The starting design is an antibody Fv, modelled against a LexA repressor DNA-binding domain-containing protein from the FCB group of bacteria. Every structure and binding outcome here comes from prediction, not measurement.

Target: MATTLSEDEKTILRYMIDLEDRGSEWPPARRIVTGTAIGSLRVEALLSTLALRGFVAAHPNLDEDPRYSVTSSGRQTLFKGGS

Starting design: VH: QVQLVQSGAEVKKPGSSVKVSCKASGGFSRLTVVGWVRQAPGQGLEWVGSVVPVFGIPNYARKFQGRVTITADKSSNIAYMELTSLRFEDTAVYYCARQDVTFVKTPGDFQRIILEVWGQGTTVTVSS VL: QSALTQPPSASGSPGQSVTISCTGTYNDVGYFNSVSWYQQHAGKVPKLMIFEVSNRESGVPDRFSGSKSGNTASLTVSGLQAEDEADYYCSSFDQFDMVYVFGGGTKLTVL

Predicted structure:
Amino acid sequence: MATTLSEDEKTILRYMIDLEDRGSEWPPARRIVTGTAIGSLRVEALLSTLALRGFVAAHPNLDEDPRYSVTSSGRQTLFKGGS
Amino acid sequence: QVQLVQSGAEVKKPGSSVKVSCKASGGFSRLTVVGWVRQAPGQGLEWVGSVVPVFGIPNYARKFQGRVTITADKSSNIAYMELTSLRFEDTAVYYCARQDVTFVKTPGDFQRIILEVWGQGTTVTVSS
Amino acid sequence: QSALTQPPSASGSPGQSVTISCTGTYNDVGYFNSVSWYQQHAGKVPKLMIFEVSNRESGVPDRFSGSKSGNTASLTVSGLQAEDEADYYCSSFDQFDMVYVFGGGTKLTVL
Repeated sequence: MATTLSEDEKTILRYMIDLEDRGSEWPPARRIVTGTAIGSLRVEALLSTLALRGFVAAHPNLDEDPRYSVTSSGRQTLFKGGS
Repeated sequence: QVQLVQSGAEVKKPGSSVKVSCKASGGFSRLTVVGWVRQAPGQGLEWVGSVVPVFGIPNYARKFQGRVTITADKSSNIAYMELTSLRFEDTAVYYCARQDVTFVKTPGDFQRIILEVWGQGTTVTVSS
Repeated sequence: QSALTQPPSASGSPGQSVTISCTGTYNDVGYFNSVSWYQQHAGKVPKLMIFEVSNRESGVPDRFSGSKSGNTASLTVSGLQAEDEADYYCSSFDQFDMVYVFGGGTKLTVL
């Protein structure tokens, strides 16, 4: 077993996918904090590492906090790992 | 334009240690990784490991576990690789290389997970 | 953590096409699209050419192309030119462990 996502990582990704599938705009970190009830410091750290790993993409948001989306590999890792 | 400038060549004895530095002109963000790749004379590229400088998170190739420590000093914009218990086969050019998450401007743009910027290399010679 | 297999050499005449293979496993090449290609001229630092299997880095001529089938990624150099003589390395990125794996390299000779 090479890799698994933490429960917080899965929660973040599922929340973001749910928003995307509903046609919502890509969320900034603060919306993810509110929607998942995971602490803001942890959400920021996890989004950064998920982006560095290629499971999340960061998008510019003119003079505002970046918005985040789930990449195709991010979706694949949830389907492959289940849960 | 980010640039990576590495410390100078080193000649070391077997059993000693070496610490190579890599200074970034643009600084480190929470979306930056600094990795280390080595190349022995006449050989190919070999991954050593990396650090996420803002969070201090290291990742090491299995071959180097227990002998390598990769760190960064955010305030000085310098990353370091220390390799201990040096052997003759550790003779190589050691490159630092940088990955930054690129902001995606439009839907469907590809996420660049690449070693985009490379330092000039540091020659480490292990000789008795 | 796993090795990527490349042929040790490849050759072609000016104007021809050459394809360099990079074979790994399902987990490093087949499943995700985190394969890149680097060019290294003698005495120089490596230069990124292709990322995410098939995307050319800015400034790379369009005669360089990448593809993947199953667990094998390929770099094709068409319209071969003398300056294409170099070593070519594929790499994959382990998205869970944040570790790169390189192929052994292919020396491309322009005849």

Binder residues are marked HC (heavy chain) or LC (light chain), and unmarked residues belong to the target. Numbering runs sequentially along each chain, not by an antibody scheme.

The heavy chain sits across a target helix. HC Val33, Val52 and Val101 gather around target Leu52, HC Phe55 rests on Ala45 and Ser48, and HC Arg30 forms a salt bridge with Glu44. CDR-H3 reaches on toward target Trp26 and the strand containing Val56 and Ala58. The light chain covers target Arg53, Phe55 and the helix bearing Ser73 and Thr77.

Each variant is built on, and compared with, the working design, meaning the best so far. That design stays in place unless a replacement is noted.

## Variant 1

LC Phe32His + Phe96Lys replaces two rings lying against target Phe55, the first also touching Ser73 and the second Thr3 and Thr77. The pair is predicted to strongly disfavor binding. No reliable pose emerges. Polar side chains probably cover the target's phenylalanine poorly, though either substitution could be responsible.

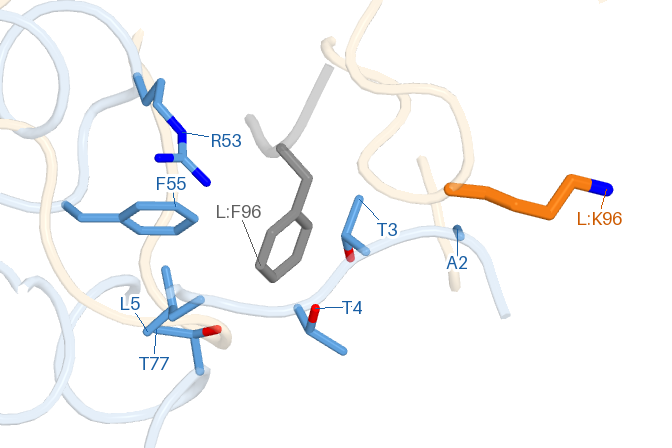
LC Phe96Lys, overlaid on the earlier pose near target Thr3, Phe55 and Thr77, with the old side chain gray, the new one orange and target residues blue. Here and below, any dashes link polar atoms that lie close in one sampled model; only those that persist from model to model count as bonds in the text.

## Variant 2

In HC Leu31Asn + LC Tyr31His, the leucine grazes target Ser48, Ala51 and Leu52, while the tyrosine hydrogen-bonds to Gln76 and packs against it and Lys80. Modelled affinity seems to fall sharply. The complex has no dependable arrangement, perhaps because both replacements offer less nonpolar surface.

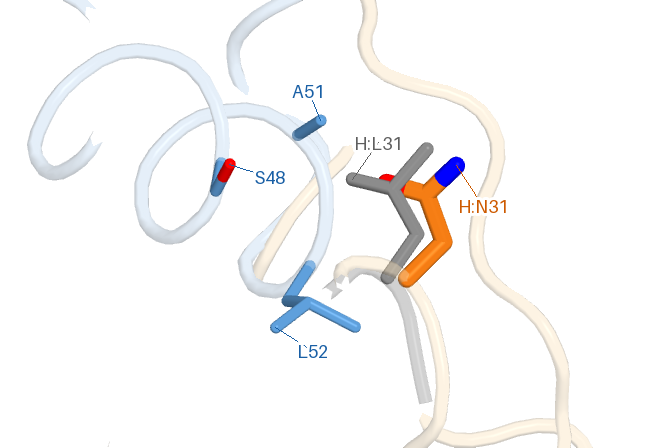
HC Leu31Asn, overlaid on the earlier pose beside target Ser48, Ala51 and Leu52.

## Variant 3

Next comes HC Thr32Tyr + Phe103Tyr + Val104Lys + LC Phe96Ser. HC Thr32 brushes target Leu52, HC Phe103 meets Ala58 and Pro60, HC Val104 has no stable contact, and LC Phe96 covers Thr3, Phe55 and Thr77. The predicted verdict is a badly impaired binder. Its placement is uncertain, and losing the LC ring is only one possible cause.

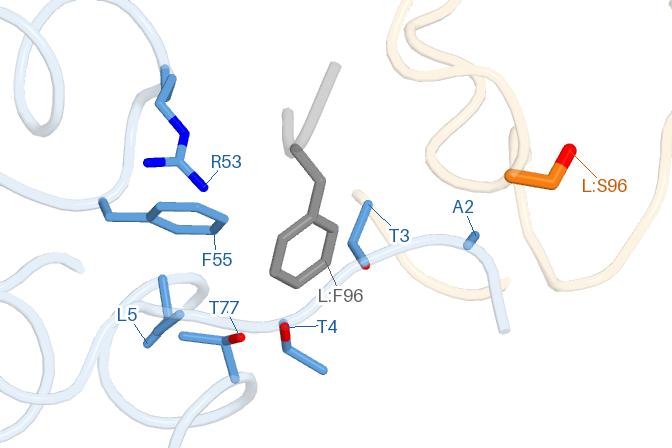
LC Phe96Ser, overlaid on the earlier pose near target Thr3, Phe55 and Thr77.

## Variant 4

HC Gln99Ser shortens a CDR-H3 residue that only skims target Leu52. It would seem to leave predicted affinity far lower, with no trustworthy pose. So faint a contact does not explain this. The glutamine may instead support the loop's shape.

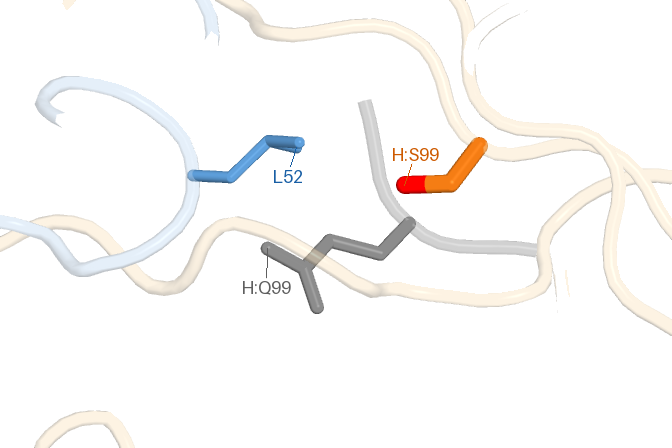
HC Gln99Ser beside target Leu52.

## Variant 5

HC Leu31Trp + Phe103Val + Gln111Tyr + LC Phe93Trp spans both chains. HC Leu31 lies lightly on the helix around target Leu52, HC Phe103 meets Ala58 and Pro60, HC Gln111 hydrogen-bonds to the Val56 backbone, and LC Phe93 leans on Arg53. The modelled hold loosens drastically, leaving the binding mode unresolved. The larger rings may crowd the interface while valine underfills its site.

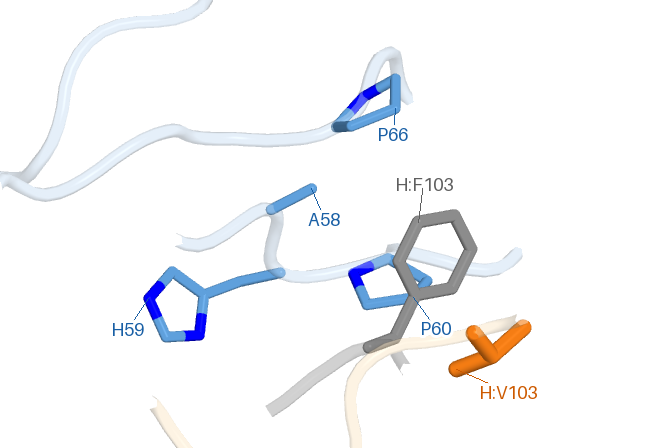
HC Phe103Val near target Ala58, His59, Pro60 and Pro66.

## Variant 6

HC Arg30Gly + Thr32Leu alters the arginine paired with target Glu44 and the threonine just reaching Leu52. These CDR-H1 substitutions are computed to weigh heavily against binding. No convincing pose is found. Glycine cannot form the salt bridge and may make the loop floppier, but leucine could contribute too.

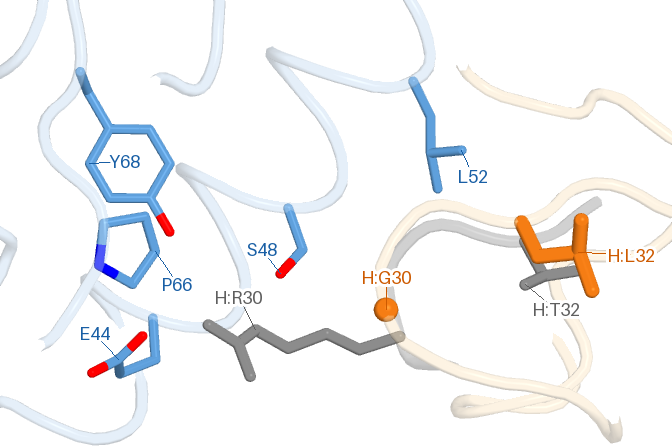
HC Arg30Gly + Thr32Leu, overlaid on the earlier pose near target Glu44, Ser48 and Leu52.

## Variant 7

LC Phe93Val exchanges the ring resting on target Arg53 for a small branched side chain. It seems to enhance predicted affinity, and this variant becomes the working design.

The valine makes no lasting target contact, and the binder shifts. HC Phe103 gains target Ala51, and HC Phe110 gains Trp26 and His59. The light chain gives up some contacts with Gln76, Ser73 and Phe55. The benefit plausibly comes from CDR-H3 seating better.

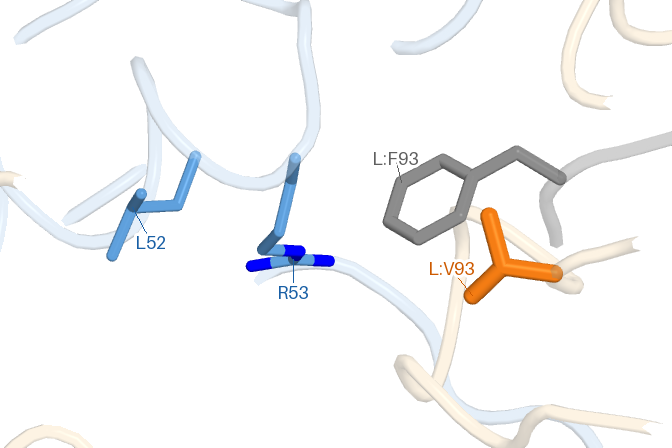
LC Phe93Val near target Leu52 and Arg53.

## Variant 8

In HC Leu31Val + LC Asp97Gly, the leucine now packs against target Ser48 and Leu52, and the aspartate just reaches Ala2. The call is a severely impaired binder in the prediction, with no settled pose. Valine may fall short of the helix, or glycine may loosen CDR-L3.

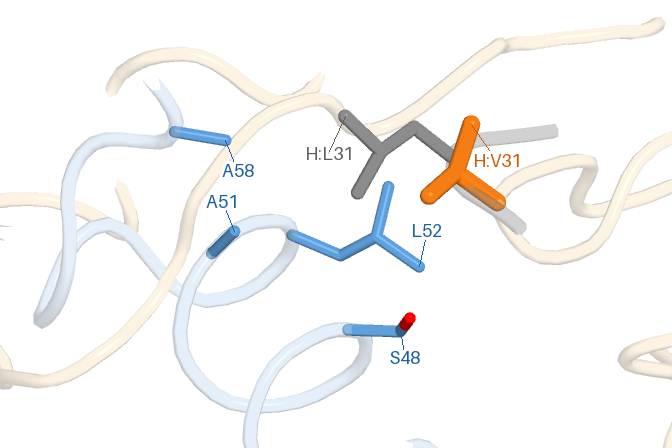
HC Leu31Val, overlaid on the earlier pose near target Ser48, Ala51 and Leu52.

## Variant 9

HC Val33Tyr + Phe55Tyr changes a valine against target Leu52 and a ring lying over Glu44, Ala45 and Ser48. Computed affinity appears to end up much lower. The binder cannot be placed with confidence. Tyrosine may be too bulky for the valine's pocket, and a hydroxyl at HC 55 would be costly to bury without a partner.

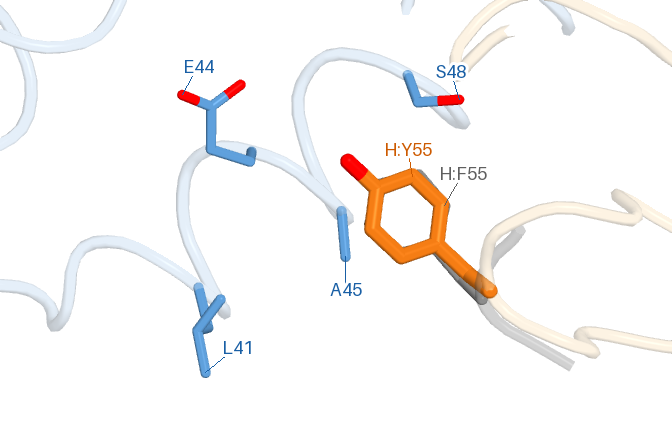
HC Phe55Tyr near target Leu41, Glu44, Ala45 and Ser48.

## Variant 10

HC Val101Phe + Arg112Lys involves a valine touching target Leu52 and an arginine hydrogen-bonded to the backbone of Ala51 and Leu52. With this pair, the predicted hold loosens.

The new ring still meets target Leu52, but the lysine finds no steady partner. As the binder shifts, HC Val52 leaves Leu52 and HC Phe103 trades Ala51 for Pro60 and Pro66. Lysine probably cannot reproduce arginine's spread of hydrogen-bond donors, though the bulkier ring may also displace the loop.

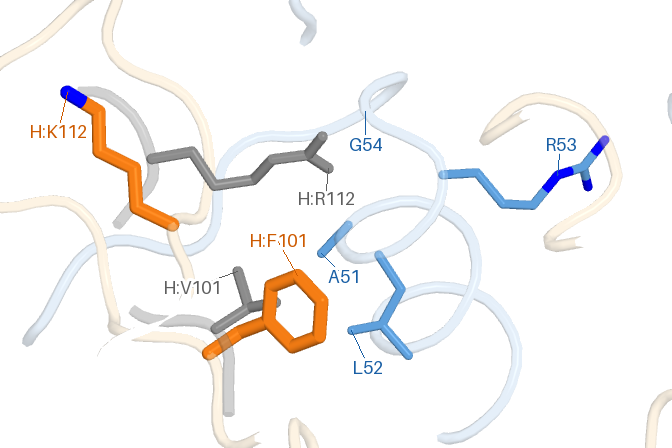
HC Val101Phe + Arg112Lys near target Ala51, Leu52, Arg53 and Gly54.

## Variant 11

HC Phe55Leu + Phe110Leu replaces one ring on target Glu44, Ala45 and Ser48 and another on Trp26 and His59. The prediction is that this greatly disfavors binding.

HC Leu55 merely grazes the helix, HC Leu110 loses steady contact, and the shifted pose costs HC Arg112 its bond to target Leu52. Leucine is hydrophobic, but these patches may need a ring's breadth and reach.

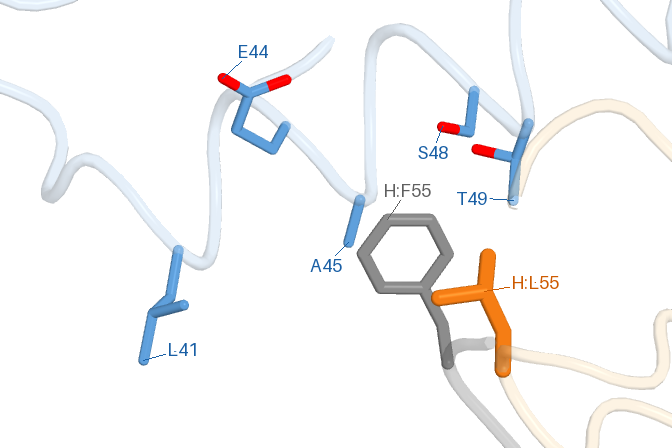
HC Phe55Leu near target Glu44, Ala45, Ser48 and Thr49.

## Variant 12

HC Leu31Arg + Val52Pro + Phe55Leu + Val101Leu alters three residues around target Leu52, plus the ring over Glu44, Ala45 and Ser48. The set seems to cut modelled affinity steeply, and no credible pose remains. A charge in a nonpolar cluster and a proline's backbone constraint are both suspects, but the effects cannot be separated.

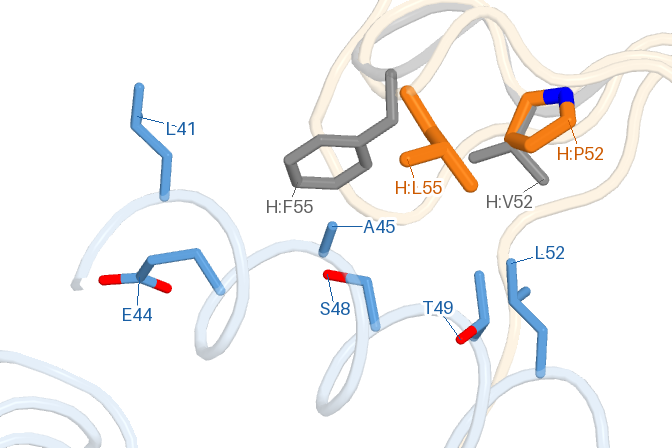
HC Val52Pro + Phe55Leu, overlaid on the earlier pose near target Ala45, Ser48 and Leu52.

## Variant 13

In HC Leu31Ile + Phe110Val + LC Val29Ile + Asn55Gln, the HC leucine contacts target Ser48 and Leu52, and the ring contacts Trp26 and His59. Neither LC residue steadily meets the target. The computed verdict is a much weaker binder.

HC Ile31 only brushes target Leu52, while HC Val110 and both LC replacements lack stable contacts. The pose moves, and HC Val33 loses Leu52. Thinner heavy-chain packing is the likeliest explanation.

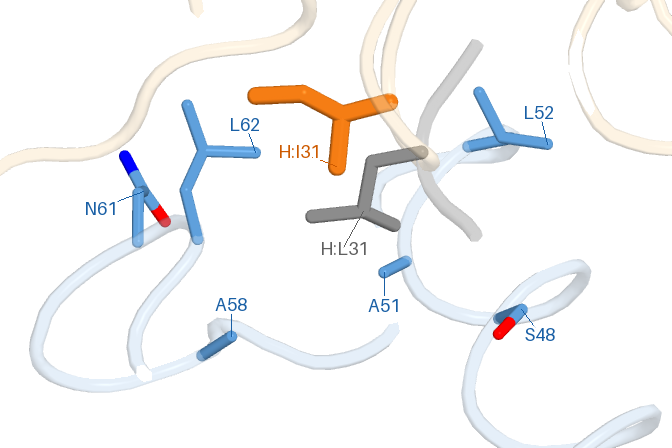
HC Leu31Ile near target Ser48, Ala51, Leu52 and Ala58.

## Variant 14

HC Ile57Leu + Leu115Lys changes a residue just within reach of target Thr49 and a CDR-H3 residue with no regular contact. It would seem to leave predicted affinity higher, and both substitutions enter the working design.

Each new side chain engages the target about as little as the old one. HC Phe110 adds target Thr71, while HC Arg30 loses a backbone hydrogen bond to Ser48. These small changes do not clearly explain the gain.

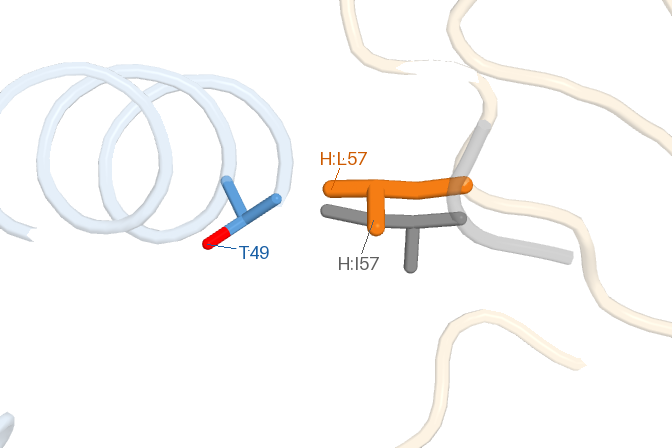
HC Ile57Leu beside target Thr49.

## Variant 15

HC Leu31Ile, now alone, moves the branch point of the side chain packed on target Ser48 and Leu52. The binder's modelled grip slackens considerably.

Isoleucine only skims target Ser48, Ala51, Leu52 and Ala58. HC Arg30 regains its bond to Ser48 and LC Phe96 picks up Thr3, evidently without compensating. Since the two side chains are isomers, shape probably matters here, consistent with the losses in every other variant that replaces this leucine.

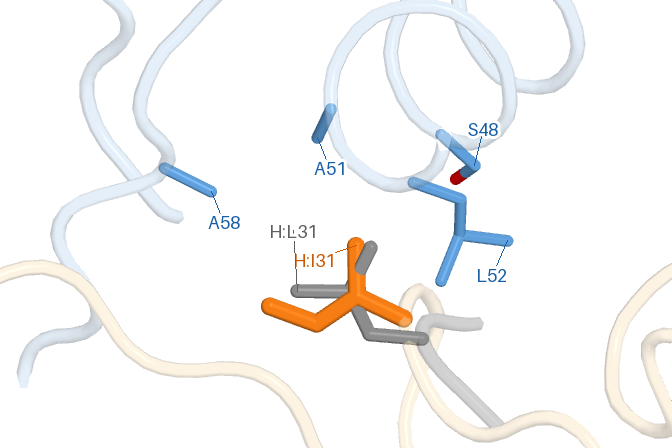
HC Leu31Ile beside target Ser48, Ala51, Leu52 and Ala58.

## Variant 16

In HC Val33Pro + LC Phe96Met, the valine sits on target Leu52. The phenylalanine packs against Thr4, Phe55 and Thr77, and its backbone hydrogen-bonds to Arg53. The combination is expected to hinder binding severely. The structure is too uncertain to assign contacts. Proline may distort the backbone, and flexible methionine may be a poor stand-in for a flat ring.

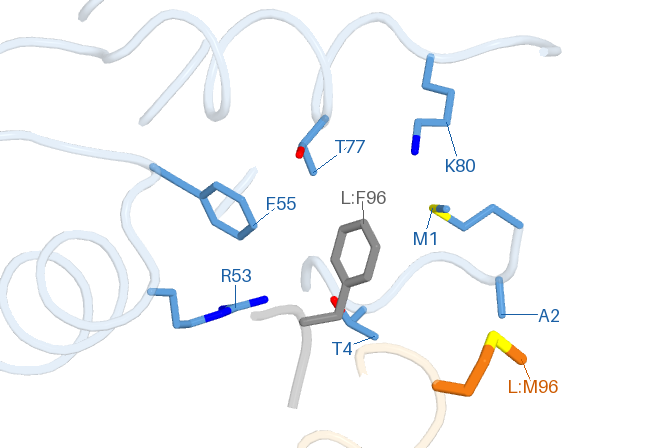
LC Phe96Met, overlaid on the earlier pose near target Thr4, Arg53, Phe55 and Thr77.

## Variant 17

HC Phe55Lys + Phe103Tyr + Asp109Arg + LC Phe96Tyr changes four contacting residues. HC Phe55 covers target Glu44, Ala45 and Ser48, HC Phe103 covers Ala51, Ala57 and Ala58, HC Asp109 hydrogen-bonds to Ser72, and LC Phe96 lies on Thr4, Phe55 and Thr77. Predicted affinity seems to drop a long way, with no firm pose. Three packing groups become more polar and a hydrogen-bond acceptor is lost, any of which could matter.

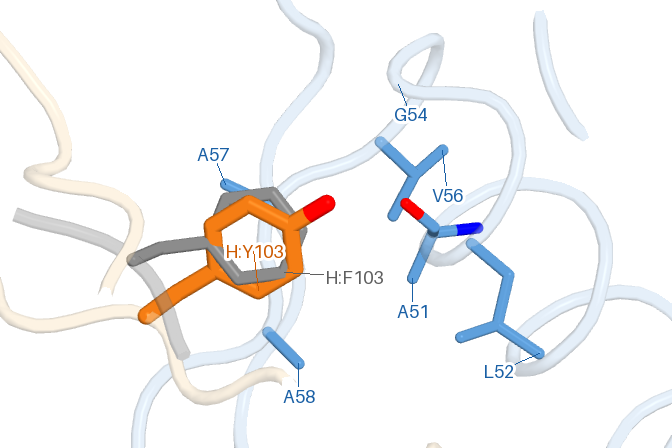
HC Phe103Tyr, overlaid on the earlier pose near target Ala51, Val56, Ala57 and Ala58.

## Variant 18

HC Leu57Ile + Pro58Thr + LC Gly30Glu + Val93Phe includes two returns to starting residues. HC Leu57 grazes target Thr49, and the other three have no steady contact. The predicted verdict is an improved binder, and all four are carried forward.

LC Phe93 again rests on target Arg53, LC Glu30 just reaches Lys80, HC Ile57 brushes Ala45 and Thr49, and HC Thr58 makes no stable contact. HC Arg30 recovers its bond to Ser48 and LC Gln95 regains Phe55, although LC Phe32 leaves Phe55 and LC Phe96 loses its bond to Arg53. Charge attraction near Lys80 may help, but no substitution can be credited alone. Given variant 7, the preferred residue at LC 93 may depend on its surroundings.

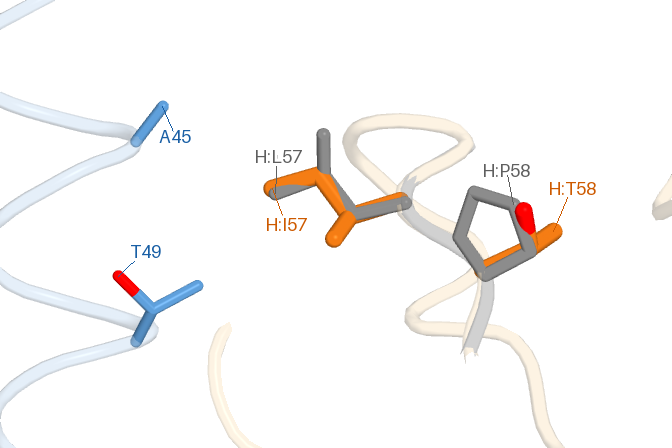
HC Leu57Ile + Pro58Thr near target Ala45 and Thr49.

## What the target asks of a binder

The best design overall is variant 18: VH: QVQLVQSGAEVKKPGSSVKVSCKASGGFSRLTVVGWVRQAPGQGLEWVGSVVPVFGITNYARKFQGRVTITADKSSNIAYMELTSLRFEDTAVYYCARQDVTFVKTPGDFQRIIKEVWGQGTTVTVSS VL: QSALTQPPSASGSPGQSVTISCTGTYNDVEYFNSVSWYQQHAGKVPKLMIFEVSNRESGVPDRFSGSKSGNTASLTVSGLQAEDEADYYCSSFDQFDMVYVFGGGTKLTVL

Its interface is confidently modelled, and it is predicted to bind far better than the start. It differs only by HC Pro58Thr + Leu115Lys + LC Gly30Glu.

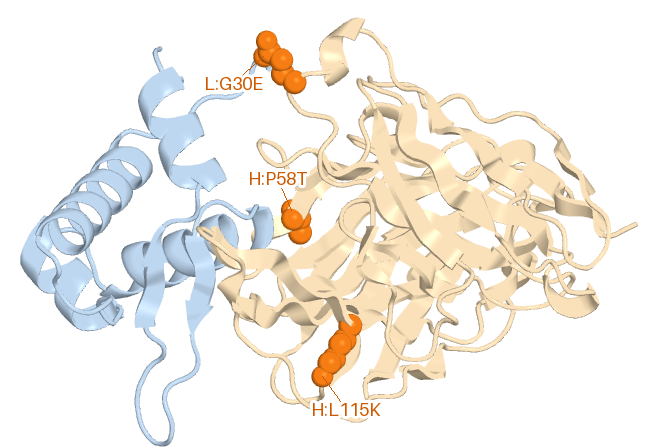
The whole final complex, with the target pale blue, the binder pale orange and side chains that differ from the start as orange spheres.

The predictions favor a snug nonpolar cup around target Leu52, formed by HC Leu31, Val33, Val52 and Val101 with LC Met98. Around it they favor phenylalanines: HC 55 on the helix at Ala45 and Ser48, HC 103 on Ala51 and the Val56 to Ala58 strand, HC 110 by Trp26 and His59, and LC 96 on Phe55 and Thr77. Polar anchors complete the site, with HC Arg30 bonding to Glu44, HC Asp109 to Ser72, HC Arg112 to the Leu52 backbone, and LC Gln95 to Arg53 and Ser73.

The predictions argue against shrinking those four rings or making them polar, crowding the cup, or removing the arginines, although this evidence comes from combined substitutions. The clearest warnings are HC Leu31Ile and Gln99Ser, each very costly alone despite a modest change in chemistry. The predicted gains come from positions at or beyond the edge of the interface, with its central residues left intact.